Substitutions in a nanobody modelled against a uracil-DNA glycosylase-like domain-containing protein

Target sequence: MGSAADLDAFIGRLAAVEPGPACTNFFDYSMPENAVRRANLRLYLSEMLDRSPEVLLVGEAPGFRGMRITGVPFTNRTMFEGPPNSFGLFGAGKGYILPSDAARVPAEPTATVMWQVLAELEFLPLLWSAFPWHPHLPGQPGTNRTPRPAETALGTTFWQALVELFAIRRLVAVGNVAHRSLMQAGLDVPKVRHPSHGGRTGFRQGLQDLLPK

Starting nanobody, numbered sequentially like the target: QVQLVESGGGSVQAGGSLRLSCAASGQTSGLLSFGWFRQAPGKEREGVAALLKLRGRTYYADSVKGRFTVSLDNAKNTVYLQMNSLKPEDTALYYCAASDAIVYEPFDPSEYDYWGQGTQVTVSA

Predicted starting complex, target first:
């Protein structure tokens, strides 16, 4: 089982990667706001260690209005400002900090939908991305791009490390890109539909079908 | 529902070789861990070899290390146990097991959800 020192080593390795052209490592040491993102991620992973999650839910990649800003998978800025959710995660006063560049970014509603579904199912997985850096169009960091297979290959050692750190027993892919990335590493795991526009019902049903009754 | 069917058992003289196969069918998406177990008459079932898809890790009981090799053909959903330099003490009913979870105690039978019917291996002196 992982320790505080293991989380620091994991985040240090994550921060050290050069993810290639038209990708931003928002954990690196090039700017002071990235230290806030590293601290937010450390807090999230530390809290989740105490929860002993059995499942790793793997998404595609951070978006510029979500994890790119917060440092935490499948979150947006509003989740750090309100009350904690039904799991007791996030919210004002929990130690999560909005980086100084967050004020200019509208909240992404997809994270809110995802956490509503997780709450309805009373299901708390560890969350991650197949490519844990921000892929964007060349010269346009305010955009999102689907990561290429060679790019998601760079992320493989990181979700594998999380599996070991958390003693994860099962993996579930959110969407086709995450699924292909896990298949690329030799793991044919269940896939659920992404919760974005029109996907809430399919996402909920896909997760429910995988959970014990 | 996952079904596991072993084959390849039989009789062989000491020093010989056998290859066991375990074909998985049904809802095989999500299978992450495979194990080979054996049970001799009057003895408790014991782990022999295991394979985890995560990083392709393999595990062997000390009594078979260097003689047995576990492998996986993902395309056929088939796990193999190559058994070389067989000894009379290898005589047992061999079972294939699988789990849709990553197994952290590979030789603990309770870690596995699915089991085959077993195939007999008999090694004569």
């Amino acid at each position: 089982m992982g320790s505080a020192a293991d989380l620091d080593a994991f985040i240090g390795r994550l921060a050290a990667v050069e993810p290639g052209p038209a990708c931003t490592n928002f954990f690196d040491y090039s700017m002071p706001e990235n230290a806030v993102r590293r601290a937010n991620l450390r807090l999230y992973l530390s809290e989740m260690l105490d929860r002993s999650p059995e499942v790793l839910l793997v998404g595609e990649a951070p978006g510029f209005r979500g994890m790119r800003i917060t440092g935490v998978p499948f979150t947006n800025r509003t989740m750090f400002e309100g009350p904690p959710n039904s799991f007791g995660l996030f919210g004002a006063g929990k130690g999560y900090i909005l980086p100084s560049d967050a004020a200019r970014v509208p909240a992404e509603p997809t994270a809110t939908v995802m956490w509503q579904v997780l709450a309805e199912l009373e299901f708390l997985p560890l969350l991650w991305s197949a490519f844990p850096w921000h892929p964007h169009l060349p010269g346009q960091p305010g955009t999102n791009r689907t990561p290429r297979p060679a790019e998601t290959a760079l992320g493989t050692t990181f979700w594998q490390a999380l599996v070991e750190l958390f003693a994860i027993r099962r993996l579930v892919a959110v969407g086709n890109v995450a699924h292909r990335s896990l298949m690329q590493a030799g793991l044919d795991v269940p896939k659920v539909r992404h919760p974005s526009h029109g996907g809430r019902t399919g996402f909920r049903q896909g997760l429910q079908d995988l959970l014990p009754k | 529902q996952v079904q596991l069917v072993e084959s390849g058992g039989g009789s062989v003289q000491a020093g010989g070789s056998l290859r066991l196969s375990c074909a998985a069918s049904g809802q095989t998406s999500g299978l992450l861990s495979f194990g080979w177990f054996r049970q001799a008459p009057g003895k408790e079932r014991e782990g022999v070899a295991a394979l985890l898809k995560l990083r392709g890790r393999t595990y062997y009981a000390d009594s078979v290390k260097g003689r047995f090799t576990v492998s996986l053909d993902n395309a056929k959903n088939t796990v193999y146990l190559q058994m070389n330099s067989l000894k009379p003490e290898d005589t047992a009913l061999y079972y294939c097991a699988a789990s849709d979870a990553i197994v952290y105690e590979p030789f603990d039978p309770s870690e596995y959800d699915y089991w085959g019917q077993g195939t007999q291996v008999t090694v004569s002196a």

All structures and binding outcomes described here are computed, not measured.

Trial 1. Ala101→Thr and Tyr104→Phe alter CDR3 of the starting nanobody, the initial working design. Ala101 packs against target Arg169 and Arg170, while Tyr104 rests on target Ala167 and Ile168 and hydrogen-bonds to the backbone of Val163 and Ile168. The variant is predicted to bind less avidly than the working design. Both new residues keep the packing, but phenylalanine lacks the hydroxyl and loses those hydrogen bonds, a plausible cause.

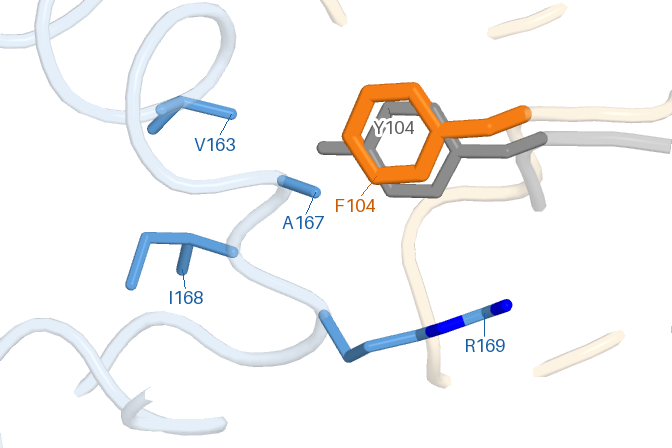
Tyr104→Phe beside target Val163, Ala167, Ile168 and Arg169, with the old side chain gray, the new one orange and target residues blue. In every panel, a dashed line is a polar contact in that particular model; the text counts only contacts that most of the models share.

Trial 2. Leu31→Arg replaces a CDR1 residue that grazes target Asp188, and Asp100→Trp replaces a CDR3 residue salt-bridged to target Arg170. In the model, this variant associates less readily. Arg31 pairs with Asp188, and Trp100 lies against target Arg170, Val172, Pro190 and Leu210. However, the pose shifts and binder Ser29 and Gly30 lose their hydrogen bonds to Asp188, so the larger side chains may gain contacts at the expense of overall fit.

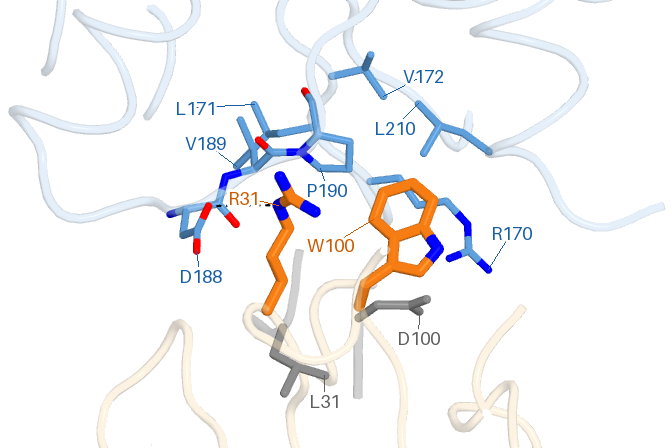
Leu31→Arg and Asp100→Trp with target Arg170, Val172, Asp188, Val189, Pro190 and Leu210.

Trial 3. Leu54→Val shortens a CDR2 side chain that packs against target Gln160 and Val163. The net prediction is essentially unchanged binding, and the working design stands. Val54 contacts target Leu187 instead, perhaps an even exchange of nonpolar surface.

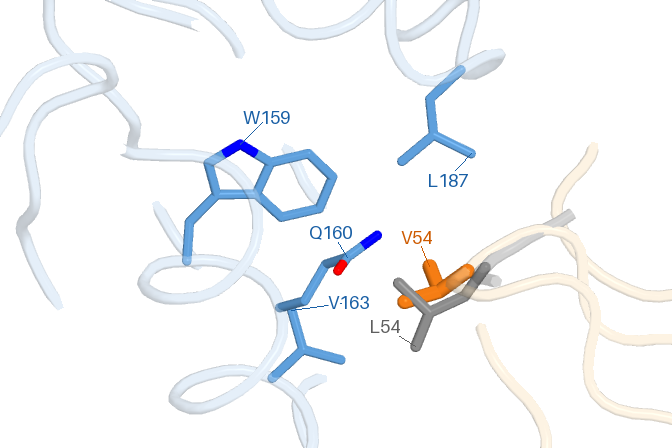
Leu54→Val with target Trp159, Gln160, Val163 and Leu187.

Trial 4. Gly30→Ser adds a side chain where CDR1 makes a backbone hydrogen bond with target Asp188. Predicted affinity stays about level, and the substitution is not retained. Ser30 only brushes Asp188, and binder Ser29 also loses its bond to that residue, suggesting that these bonds contribute little.

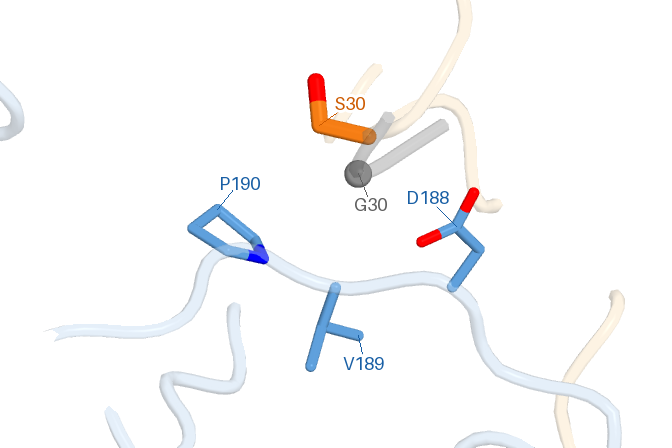
Gly30→Ser near target Asp188, Val189 and Pro190.

Trial 5. Leu54→Ile, Arg57→Gly and Asp100→Ser are combined. Leu54 contacts target Gln160 and Val163, while Arg57 in CDR2 and Asp100 form salt bridges with target Glu164 and Arg170, respectively. The variant is expected to bind less avidly than the working design. Ile54 moves to target Leu171 and Leu187, and both bridges disappear. Reduced charge pairing may be responsible, though no substitution is isolated.

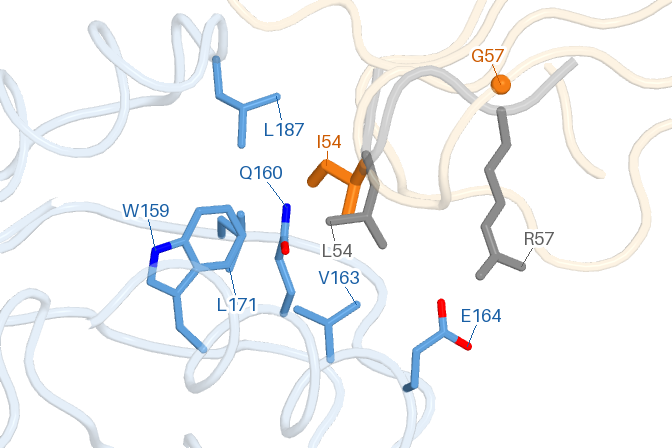
Leu54→Ile and Arg57→Gly with target Gln160, Val163, Glu164, Leu171 and Leu187.

Trial 6. Ile102→Asn changes a CDR3 residue that packs against target Arg169 and shares a backbone hydrogen bond with it. The modelled variant associates far less readily. Asn102 keeps both contacts and adds a hydrogen bond to the backbone of target Ile168, while binder Arg57 loses its salt bridge. A polar amide probably suits the nonpolar surroundings of target Val163, Ile168 and Leu171 poorly.

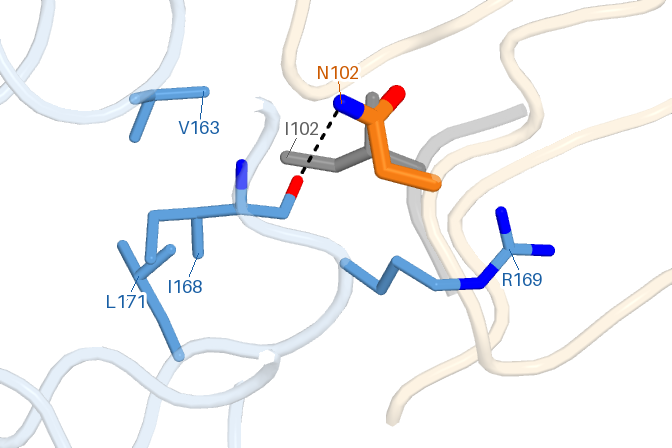
Ile102→Asn among target Val163, Ile168, Arg169 and Leu171.

Trial 7. Gly30→Ser, Leu32→Met and Ile102→Leu are made together. Gly30 and Ile102 make backbone bonds with target Asp188 and Arg169, respectively, and Leu32 in CDR1 lightly touches target Arg169, Leu171, Leu187 and Val189. On balance, poorer binding is predicted. Met32 packs against Leu187, Leu102 keeps the isoleucine's contacts, and binder Asp100 loses its salt bridge. Since Gly30→Ser alone is neutral, side-chain shape at 32 or 102 may matter.

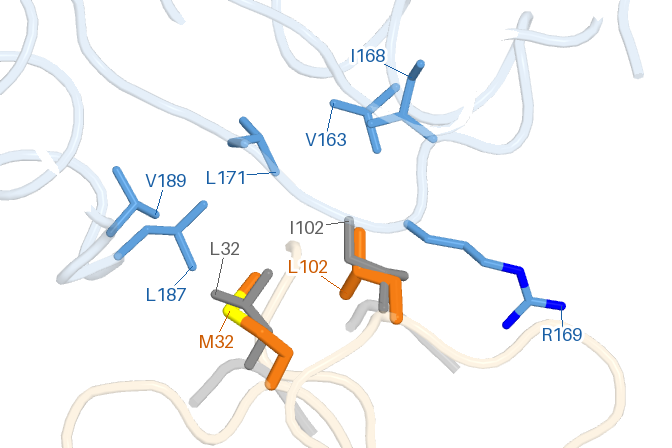
Leu32→Met and Ile102→Leu with target Val163, Ile168, Arg169, Leu171, Leu187 and Val189.

Trial 8. Gly30→Ser is paired with Ala101→Leu. Gly30 bonds to the backbone of target Asp188, and Ala101 lies against target Arg169 and Arg170. Computed affinity remains near that of the working design, which is kept. Ser30 makes no stable contact, and Leu101 packs against both arginines, whose aliphatic stems can accommodate a hydrophobic partner. Binder Ile102 and Tyr104 gain contacts with Arg169, possibly offsetting the loss of binder Asp100's salt bridge.

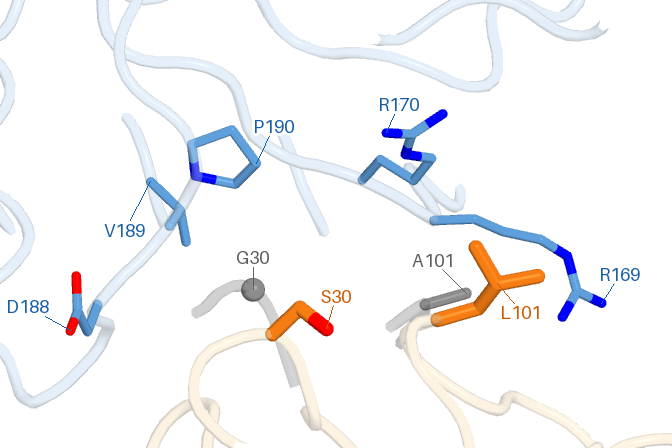
Gly30→Ser and Ala101→Leu with target Arg169, Arg170, Asp188, Val189 and Pro190.

Trial 9. Leu32→Arg accompanies Arg55→Ala. Leu32 skims target Arg169, Leu171, Leu187 and Val189, while Arg55 in CDR2 contacts target Gln160 and forms a salt bridge with Glu164. The variant is predicted to bind far less avidly. It has no reliable pose from which to read contacts, but a positive charge at 32 could be unfavorable beside hydrophobic residues and another arginine.

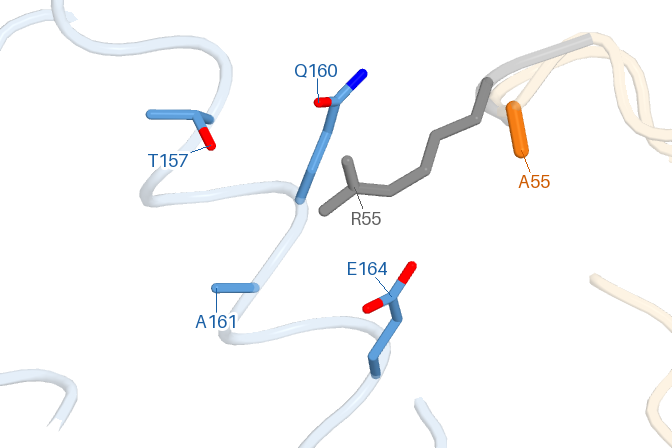
Arg55→Ala, overlaid on the earlier design's pose, with target Thr157, Gln160, Ala161 and Glu164.

Trial 10. Ile102→Arg introduces a long, charged side chain where isoleucine packs against target Arg169. Modelled association is far weaker, and the binding geometry is uncertain. Together with the asparagine result, this suggests that position 102 needs a nonpolar residue. Repulsion from Arg169 may add to the cost.

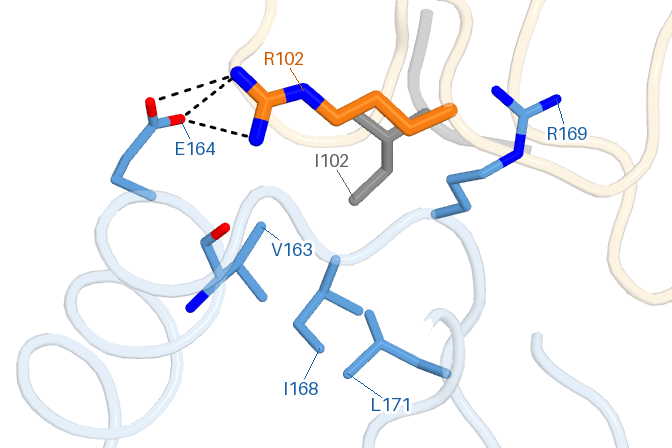
Ile102→Arg with target Val163, Glu164, Ile168, Arg169 and Leu171.

Trial 11. Arg55→Lys, Arg57→Met and Tyr104→Asp replace both partners of target Glu164 and the tyrosine that lies on target Ala167 and Ile168. The prediction is much poorer binding. No dependable pose emerges, so the cause is unresolved, although aspartate is unlikely to reproduce either the ring's packing or its hydroxyl's reach to the target backbone.

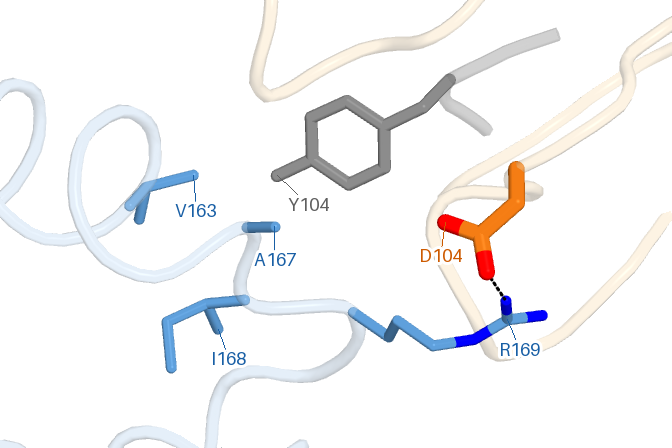
Tyr104→Asp with target Val163, Ala167, Ile168 and Arg169.

Trial 12. Thr28→Ala trims a CDR1 residue with no stable target contact. Predicted affinity rises, and the variant becomes the working design. Ala28 also stays clear of the target, while binder Ser29 gains packing against target Asp188 and Gly30 loses its backbone bond there. These contacts do not readily explain the gain.

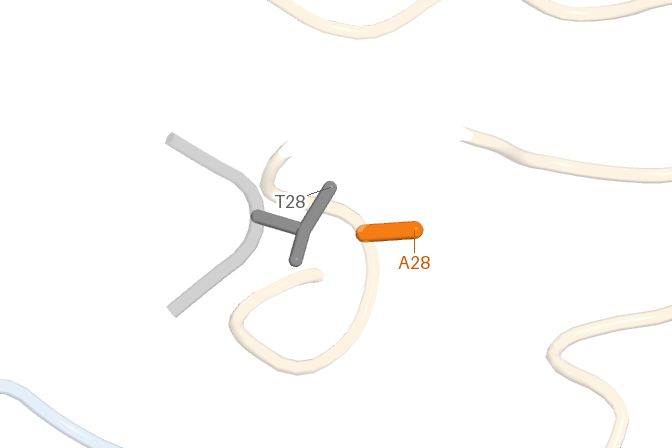
Thr28→Ala, with no target residue close enough to be drawn.

Trial 13. Lys53→Arg is combined with Tyr104→Phe. Lys53 in CDR2 grazes target Gly186 and Leu187, and Tyr104 hydrogen-bonds to the backbone of target Val163 and Ile168. The variant is expected to bind far less avidly than the working design. Its pose is unreliable. Both Phe104 variants fare worse in the predictions, consistent with a role for the hydroxyl, though Arg53 may contribute here.

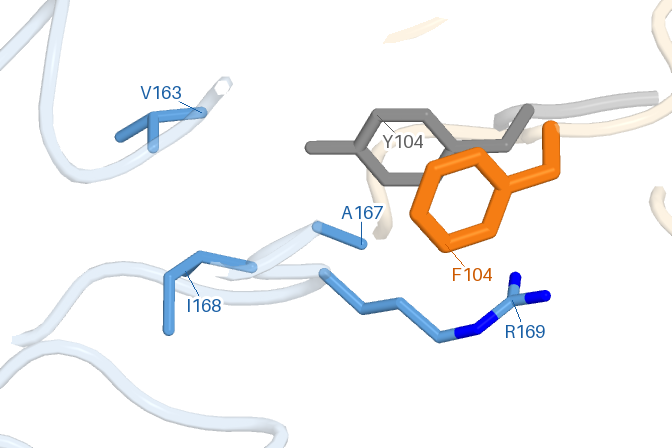
Tyr104→Phe with target Val163, Ala167, Ile168 and Arg169.

Trial 14. Leu52→Arg and Leu54→Val alter CDR2, where Leu52 has no stable target contact and Leu54 packs against target Gln160 and Val163. In the model, the variant associates more readily, and both substitutions are carried forward. Val54 keeps the leucine's contacts, and binder Arg55 gains hydrogen bonds to target Thr157. Arg52 makes no steady contact, but could add favorable charge near target Glu164. Valine alone is neutral in trial 3, so the gain may depend on Arg52 or on the combination with Ala28.

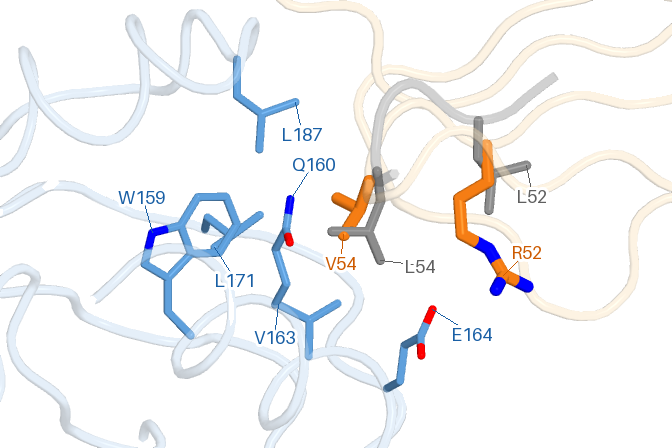
Leu52→Arg and Leu54→Val with target Gln160, Val163, Glu164 and Leu187.

Trial 15. Arg55→Gly and Arg57→Thr remove both salt bridges to target Glu164, along with the contacts of Arg55 with target Thr157 and Gln160. Overall, binding is predicted to be about the same, and the working design stands. Gly55 only brushes Gln160, and Thr57 makes no stable contact. Binder Arg52 now pairs with Glu164, which may compensate.

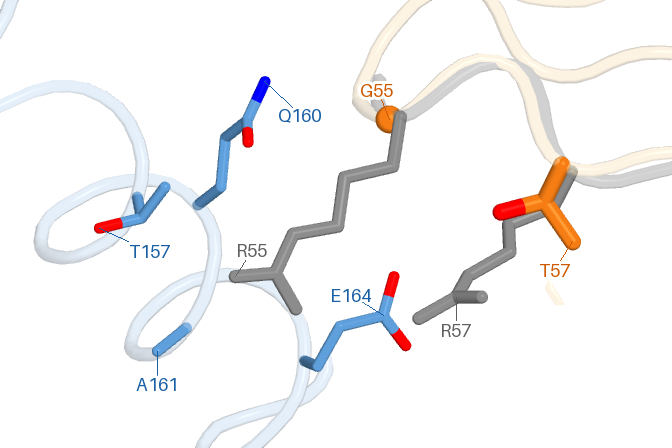
Arg55→Gly and Arg57→Thr with target Thr157, Gln160, Ala161 and Glu164.

Trial 16. Gly30→Ser, Arg55→Ala and Ala101→Leu are combined. Gly30 now only grazes target Asp188, Arg55 engages target Thr157, Gln160 and Glu164, and Ala101 contacts target Arg169 and Arg170. Computed affinity climbs above that of the working design, and all three are retained. Ser30 and Ala55 make only glancing contacts, Leu101 packs against both arginines, and binder Asp100 loses its salt bridge. The contacts give no clear reason for the gain, but tolerance of Ala55 here points to Arg32 as the likelier problem in trial 9.

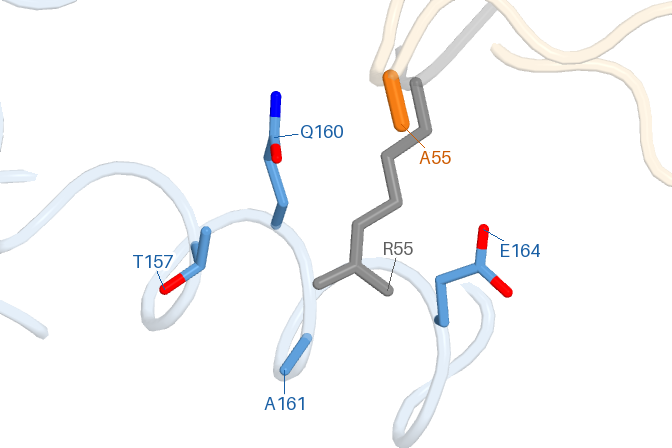
Arg55→Ala with target Thr157, Gln160, Ala161 and Glu164.

The best design carries Thr28→Ala, Gly30→Ser, Leu52→Arg, Leu54→Val, Arg55→Ala and Ala101→Leu. It has a confidently modelled interface and is predicted to bind far better than the starting nanobody.

Final sequence: QVQLVESGGGSVQAGGSLRLSCAASGQASSLLSFGWFRQAPGKEREGVAALRKVAGRTYYADSVKGRFTVSLDNAKNTVYLQMNSLKPEDTALYYCAASDLIVYEPFDPSEYDYWGQGTQVTVSA

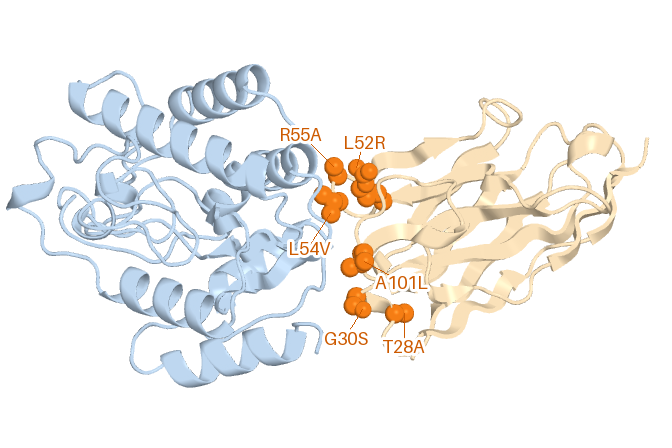
The final complex, with the target pale blue, the binder pale orange and side chains that differ from the start as orange spheres.

The predictions favor a binder whose CDR3 grips target residues 167–170. Ile102 supplies nonpolar packing and backbone bonding, and Tyr104 supplies a ring and a hydroxyl that reaches the backbone of target Val163 and Ile168. Leucine fits at 101, and binder Glu111 pairs with target Arg169. In CDR2, they favor a compact hydrophobic residue at 54 against target Gln160, Val163 and Leu187, and an arginine available to target Glu164, supplied by position 57 in the final design. Binder Ser29, Lys53 and framework Asn74 contact target Asp188, Leu187 and Gly186, respectively.

Binder Arg55 and the Asp100 salt bridge appear dispensable. The clearest changes to avoid are polar or charged residues at 102. Replacing Tyr104, placing arginine at 32 or 53, and adding bulk at 31 and 100 also look unfavorable, although each is tested only in combination.